# A minibinder against SecB

An arginine stood out on this site, a positive charge on a helix otherwise rich in proline, phenylalanine and isoleucine. It belonged to our target, the protein translocase subunit SecB from Sphingobacteriaceae. Every structure and binding effect I describe was computed, and none was measured.

Here was the target: MSQTPSFQISEIFLLDSQFKREHKIDFQHPSFKNKVSIETDYNYNEENKILEITVLLNFSAGISNKKYISAKIIMVGIFNCSGDAQLSVEQFSKANGPAIMFPFLREHLASVSLKAGIKPILLPAINFIKLAAENKIKKIAPKPLK

And here was the 65-residue starting binder: SIYERFEEVLKRLKEKGYEEEAEQLAILMEEFLLAIKYGAPPRIIELNRRDVEDYMDHVEEILNS

Backbone model:
């Protein structure tokens, strides 16, 4: 009771998952490359102290004029926040929160790519603290919820 | 324990100059520790444990070759 952490995850779920591949893929093309972008955002309700963190991944693979593979994955984490805030909501939402959520996203992308009959797409481990410090994590533009 | 194994594998990676692999392993362990610290559901904690162990299995093949 007295040792309740400042943030506790209560739920993590897949909000959206889109995966497409071309019927034929030239994996041996000399210009074949992957592109990955990760965006995060958060919404904090001060009345009930519930923090929602959203992580959006965009993945594509192909050549300059043709995408052979594309994916868009949106993961949501719901956190209960306590009054013992050693980290601010903003700091947690930019680094530790996404770090807790990312392994689930990594496993999901590997699973769907495997089911698509290609070599599983394995995202590397990502240092979100470093990315937040370098200002490489983008805020997702949320739509209002009623 | 997973922690004892982690310490040993990390040490061997650094001793043999596998710095990129050591960094990857350290980040995976940090993800596991964060999941425990902030009370992630058991399925998430187990997924993180598996990621760490699988990566250690992978690099041990390199270390033992």
């Amino acid at each position: 009771m007295s040792q309740t952490p400042s943030f506790q995850i209560s739920e993590i779920f897949l909000l959206d998952s889109q995966f497409k591949r071309e019927h034929k893929i030239d994996f041996q093309h000399p210009s074949f490359k992957n592109k990955v972008s990760i965006e995060t955002d958060y919404n904090y309700n001060e009345e009930n102290k519930i923090l929602e963190i959203t992580v959006l991944l965009n993945f594509s693979a192909g050549i300059s004029n043709k995408k052979y593979i594309s994916a868009k994955i949106i993961m949501v984490g719901i956190f209960n926040c306590s009054g013992d805030a050693q980290l601010s909501v903003e700091q947690f939402s930019k680094a530790n929160g996404p770090a807790i959520m990312f392994p689930f996203l990594r496993e999901h992308l590997a699973s769907v790519s495997l089911k698509a009959g290609i070599k599983p797409i394995l995202l590397p481990a990502i240092n979100f603290i470093k990315l937040a410090a370098e200002n490489k994590i983008k805020k997702i533009a949320p739509k209002p919820l009623k | 324990s997973i922690y004892e194994r982690f310490e040993e594998v990390l040490k061997r990676l650094k001793e043999k100059g596998y710095e990129e692999e050591a960094e990857q392993l350290a980040i995976l362990m940090e993800e596991f520790l964060l999941a425990i610290k902030y009370g992630a559901p058991p399925r998430i904690i187990e997924l993180n444990r598996r990621d760490v162990e699988d990566y250690m299995d992978h690099v041990e093949e390199i270390l033992n070759s």

That arginine, the target's Arg106, formed salt bridges with Glu31 on the binder's helix 2 and Asp51 on its helix 3. Along helix 2, the binder's Gln24, Ile27 and Leu28 met a target loop around Ala125, while Tyr38 reached the target's Phe7, Phe92 and Ile100. Helix 3 lay across the target's Pro103 and Phe104.

A script chose the changes, each time altering the best binder so far, which I call the baseline.

## Around the middle of helix 2

We began with Glu31Asp and Leu47Tyr together, and predicted binding was reduced. Glu31 had rested on the target's Pro103 while pairing with Arg106, and Leu47, on helix 3, had lain against the target's Phe104 and Glu107. The model could not place this variant reliably. A shorter acid or a bulkier ring might have been responsible.

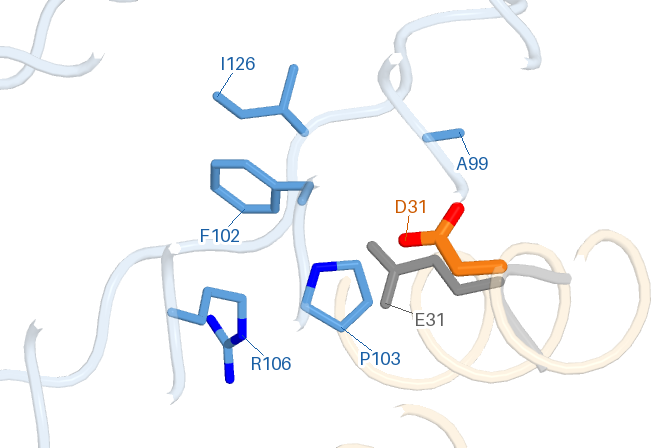
Glu31Asp near the target's Pro103 and Arg106, with the old side chain gray, the new one orange and target residues blue. The close-ups each come from a single predicted structure, whose polar contacts are dashed; the text goes by what most predictions agree on, which may be fewer bonds.

Next came Ile27Leu, which greatly improved predicted binding. Leucine touched the same target loop residues as isoleucine: Ala125, Ile126 and Asn127. Elsewhere, the binder's Gln24 reached the target's Pro124, and its Tyr55 reached the target's Leu145. Leucine branches farther from the backbone and generally suits helices better, so it may have seated helix 2 more comfortably. This became the baseline.

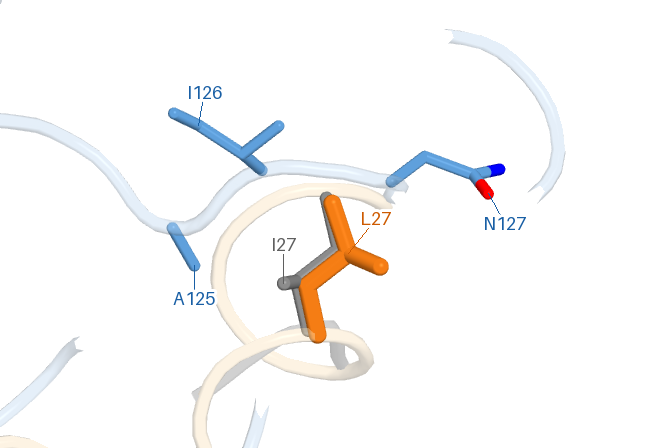
Ile27Leu beside the target's Ala125, Ile126 and Asn127.

With Leu27His and Tyr38Arg, the binder was far less likely to bind, by the model. No dependable pose emerged. Leu27 had covered the target loop, and Tyr38 had sat among the target's Phe7, Phe92 and Ile100. Both replacements brought polar groups to largely nonpolar contacts, though we could not separate their effects.

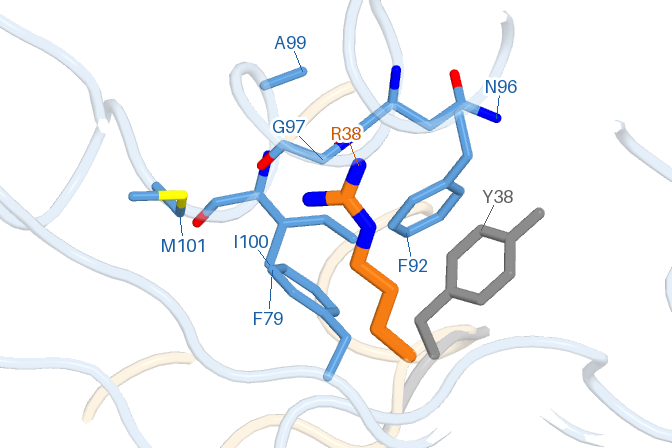
Tyr38Arg, laid onto the baseline's pose, near the target's Phe92, Asn96 and Ile100.

Glu31Ser, on its own, sharply reduced predicted binding. Serine only grazed the target's Ala99, giving up both the Pro103 contact and the Arg106 salt bridge. Farther along, the binder's Tyr38 lost its backbone hydrogen bond to Ile9 in a target strand. A small, neutral side chain apparently could not bridge the gap.

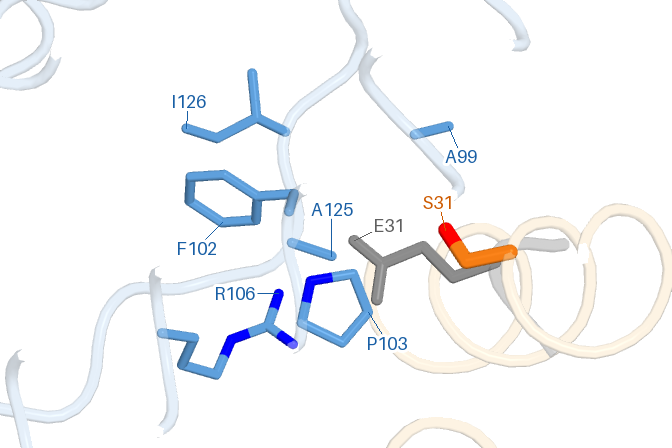
Glu31Ser near the target's Ala99, Pro103 and Arg106.

Glu31Asn also left the binder much less likely to bind in the model. This time the complex had no trustworthy arrangement. Asparagine can form hydrogen bonds, but it is neutral and shorter than glutamate, so polarity alone seemed insufficient opposite the target's Arg106.

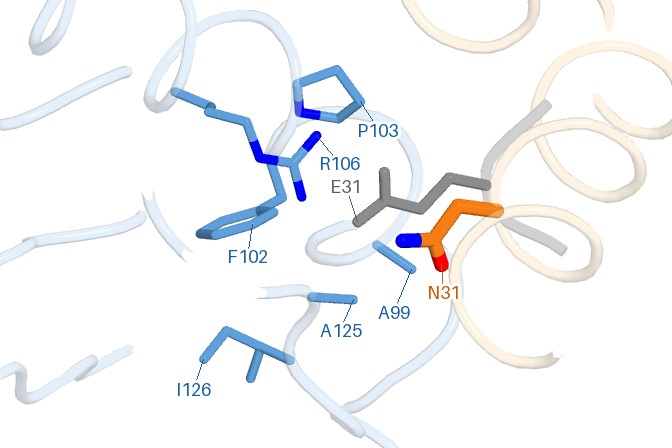
Glu31Asn facing the target's Phe102, Pro103 and Arg106.

For Glu31Leu combined with Pro41Val, predicted binding was again greatly reduced, and the pose was uncertain. Leucine offered carbon for packing but no charge for the target's Arg106. Pro41, in a binder loop, had only brushed the target's Ile9, yet replacing a proline can loosen a turn, so either change could have contributed.

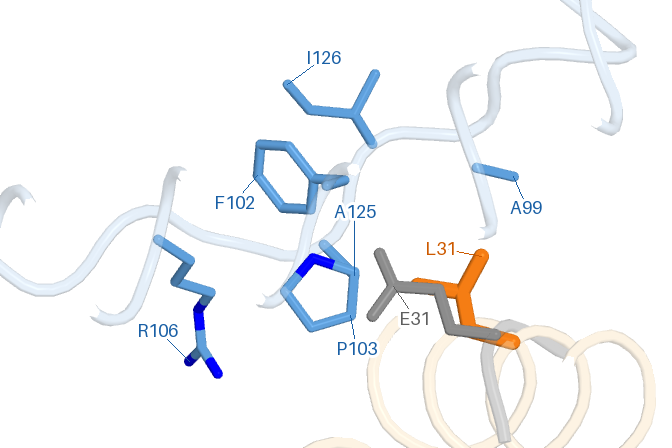
Glu31Leu near the target's Pro103, Arg106 and Ile126.

## The ends of the helices and the patch around Ile100

His58Tyr left predicted binding essentially unchanged. Late in helix 3, histidine had touched Lys146, the target's last residue, whereas tyrosine found no lasting partner. That peripheral contact apparently mattered little, and the baseline kept its histidine.

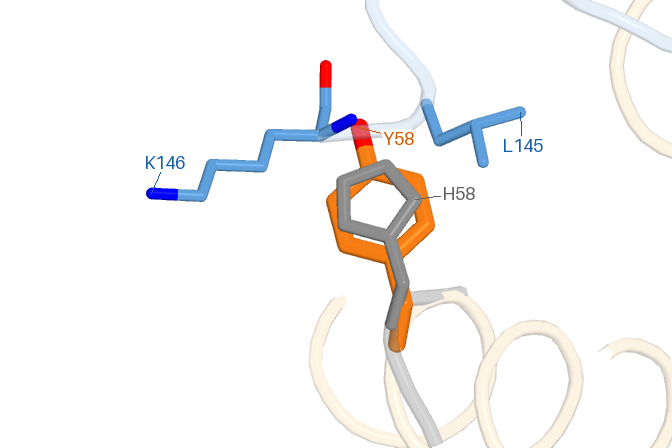
His58Tyr near the target's Leu145 and Lys146.

When we tried Tyr38Trp, predicted binding was heavily reduced. Tryptophan kept the contacts with the target's Phe7, Phe92 and Ile100, and added Pro5. But the backbone hydrogen bond to the target's Ile9 vanished, as did the binder's Leu34 contact with the target's Asn96. The larger ring may have propped this end of helix 2 away from the strand.

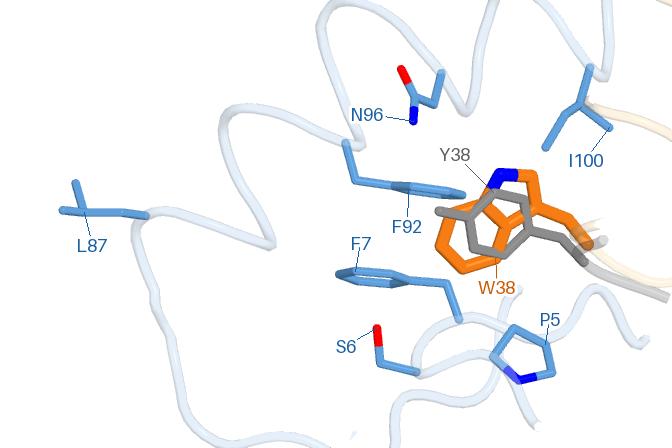
Tyr38Trp among the target's Pro5, Phe7, Phe92 and Ile100.

Leu34Asn made the binder less likely to bind, by the model. In the baseline, this helix 2 leucine leaned on the target's Asn96. Asparagine added hydrogen bonds to that residue, including its backbone, but the binder's Glu31 came off the target's Pro103, and Tyr38 lost its bond to the target's Ile9. The new bonds seemingly failed to pay for those losses.

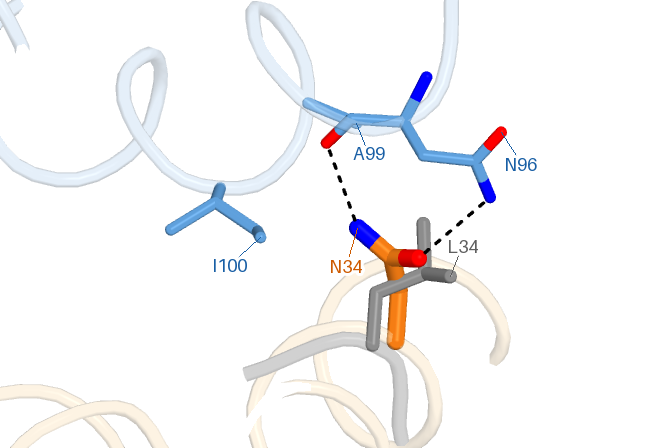
Leu34Asn beside the target's Asn96, Ala99 and Ile100.

## Along the target's helix and adjoining loop

Glu31Asp returned, now with Arg43Tyr, and predicted binding was strongly reduced. On helix 3, Arg43 had lacked a steady partner, and tyrosine reached the target's Phe104. Aspartate, however, only skimmed the target's Ala99 and Arg106, with no salt bridge. The binder's Leu27 also left the target's Ile126, and the Tyr38 backbone bond disappeared. This suggested that the acid needed length as well as charge, although aspartate was never tested alone.

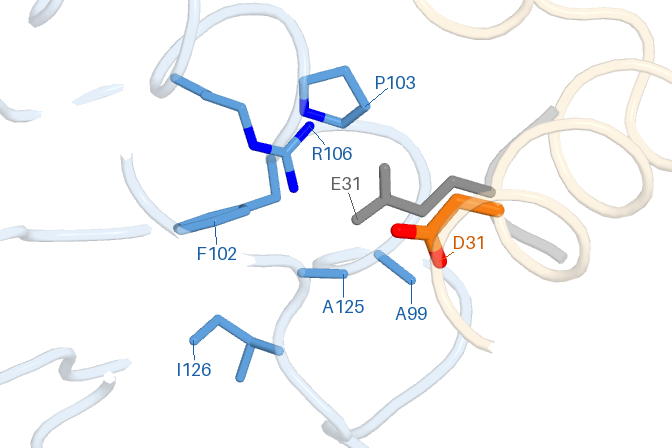
Glu31Asp near the target's Ala99, Pro103 and Arg106.

Then came Leu34Phe, with reduced predicted binding. The ring extended leucine's contact with the target's Asn96 to Ala99 and Ile100, and the binder's Tyr38 gained a hydrogen bond to Asn96. Those gains did not explain the result. Taken with the asparagine variant, it hinted that leucine's particular size and shape suited this spot.

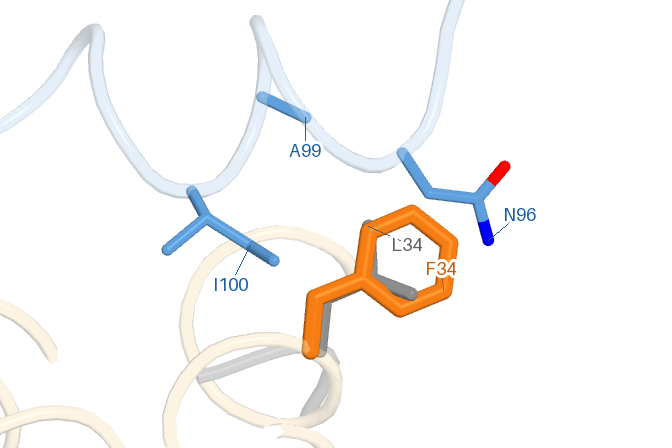
Leu34Phe against the target's Asn96, Ala99 and Ile100.

With Leu27Glu, the model judged binding far less likely. Glutamate formed a hydrogen bond to the target's Asn127 but abandoned Ala125 and Ile126, and the binder's Tyr38 again lost its backbone bond. Trading nonpolar cover of the loop for a charged group was probably the cost.

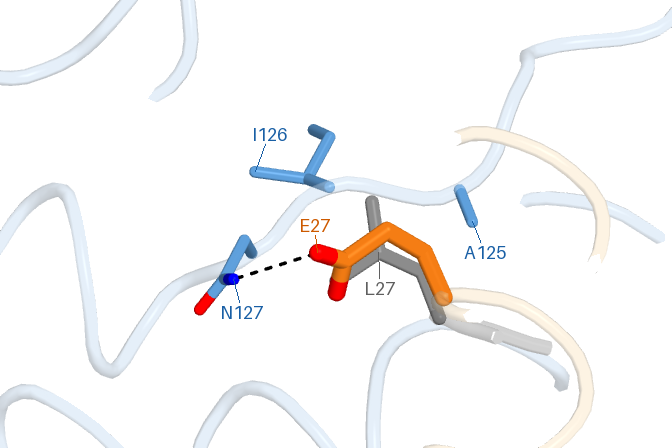
Leu27Glu beside the target's Ala125, Ile126 and Asn127.

## The face of helix 3

Pairing Lys37Ser with Asp51Val reduced predicted binding. Lys37, on helix 2, had just grazed the target's Pro5, and serine held no steady contact. Valine exchanged the Arg106 salt bridge for a contact with the target's Leu122. The whole binder shifted, with Gln24, Leu27 and Glu31 slipping off the target's Pro124, Ile126 and Pro103, respectively. Despite some new contacts, that shift may have been the cost, and we could not assign it to either change.

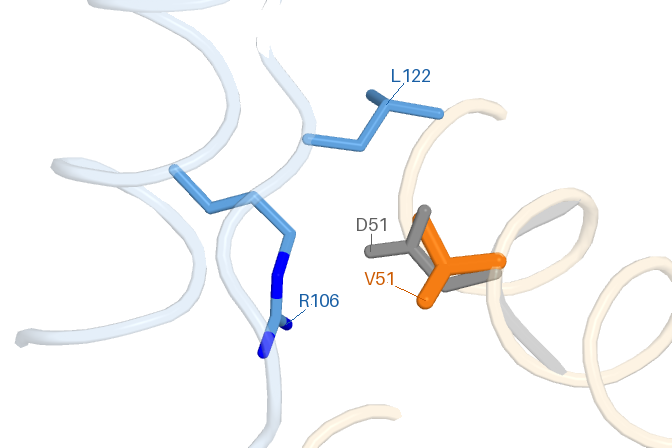
Asp51Val near the target's Arg106 and Leu122, with the old binder laid onto the new pose.

Asp51Tyr, by itself, improved predicted binding. It too gave up the salt bridge, but tyrosine lay against the target's Pro103 and Arg106 and made a hydrogen bond to the backbone of Glu107. The binder's Leu47 also reached Pro103. An aromatic ring can cover proline and the flank of an arginine, which apparently outweighed the lost charge. We carried this forward as the baseline.

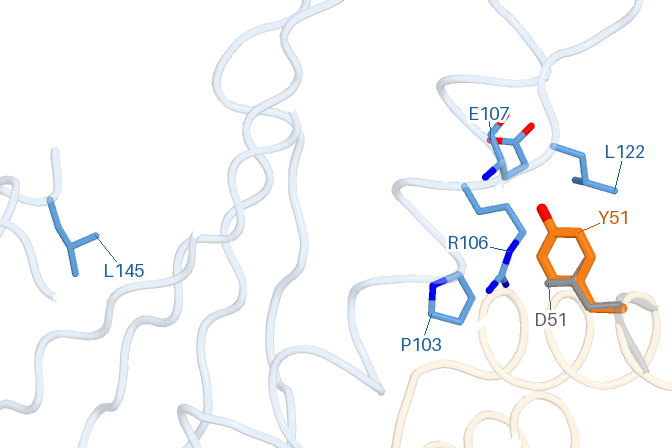
Asp51Tyr among the target's Pro103, Arg106, Glu107 and Leu122.

Ile44Leu and Asn48Ala arrived together, and the model rated the variant much more likely to bind. In the baseline, Ile44 touched the target's Phe104, and leucine added Ile100. Alanine kept asparagine's contact with the target's Pro103. The binder's Leu34 now also reached the target's Ile100, and Tyr51 its Leu122. Both new residues favor helices, and a smaller side chain may have allowed closer packing, but the credit belonged to the pair. Both entered the baseline.

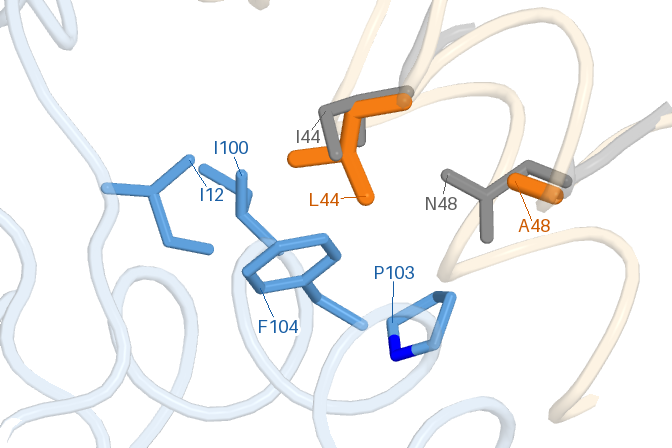
Ile44Leu and Asn48Ala opposite the target's Ile100, Pro103 and Phe104.

Under Gln24Phe and Tyr51Phe, predicted binding was greatly reduced. On helix 2, Phe24 still touched the target's Pro124 but lost Ala125, including glutamine's hydrogen bond to its backbone. Phe51 kept the target's Pro103, Arg106 and Glu107, but lost Leu122 and the hydrogen bond to the Glu107 backbone. Each change removed a polar anchor, and either or both could have explained the drop.

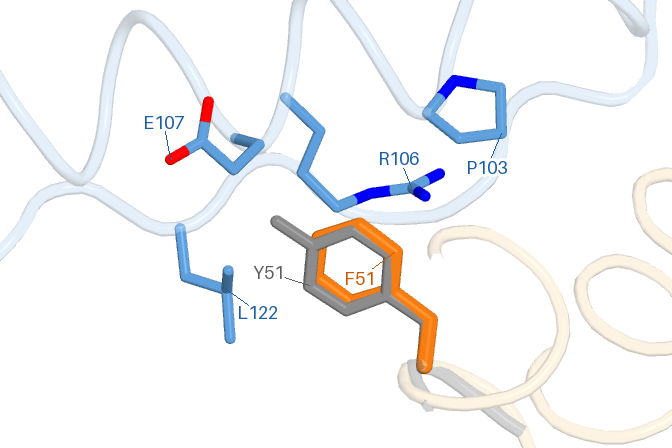
Tyr51Phe beside the target's Pro103, Arg106, Glu107 and Leu122.

## The interface as a whole

The best design overall carried Ile27Leu, Ile44Leu, Asn48Ala and Asp51Tyr. Its predicted binding was greatly improved over the start, and its interface was modelled with confidence.

Its sequence was: SIYERFEEVLKRLKEKGYEEEAEQLALLMEEFLLAIKYGAPPRLIELARRYVEDYMDHVEEILNS

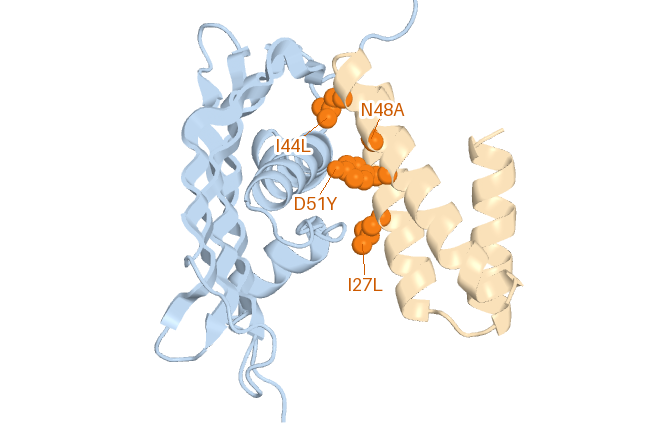
The final complex, with the target pale blue, the binder pale orange and the side chains that differ from the start as orange spheres.

So what did this target want? On the binder's helix 2, the predictions favored glutamate at 31, long enough to cross the target's Pro103 and charged to pair with Arg106. They favored leucine at 27 against the target's Ala125 loop and at 34 beside its Asn96 and Ile100. At 38 they favored tyrosine, fitting among the target's Phe7, Phe92 and Ile100 while leaving the backbone bonded to Ile9. The binder's Gln24 and Leu28 completed the contact with the loop, though neither was varied alone.

On helix 3, the predictions favored leucine at 44 together with alanine at 48, alongside the original Leu47, over the target's Ile100, Pro103 and Phe104. At 51 they preferred tyrosine to a second acid, with its ring against the target's Arg106 and a hydrogen bond to the Glu107 backbone.

They argued against shortening or neutralizing the binder's Glu31, putting polar side chains at 27 or 34, using larger rings at 34 or 38, and stripping the polar groups from 24 and 51 together. Above all, they favored side chains that kept the existing anchors seated, since added contacts alone often came with reduced predicted binding.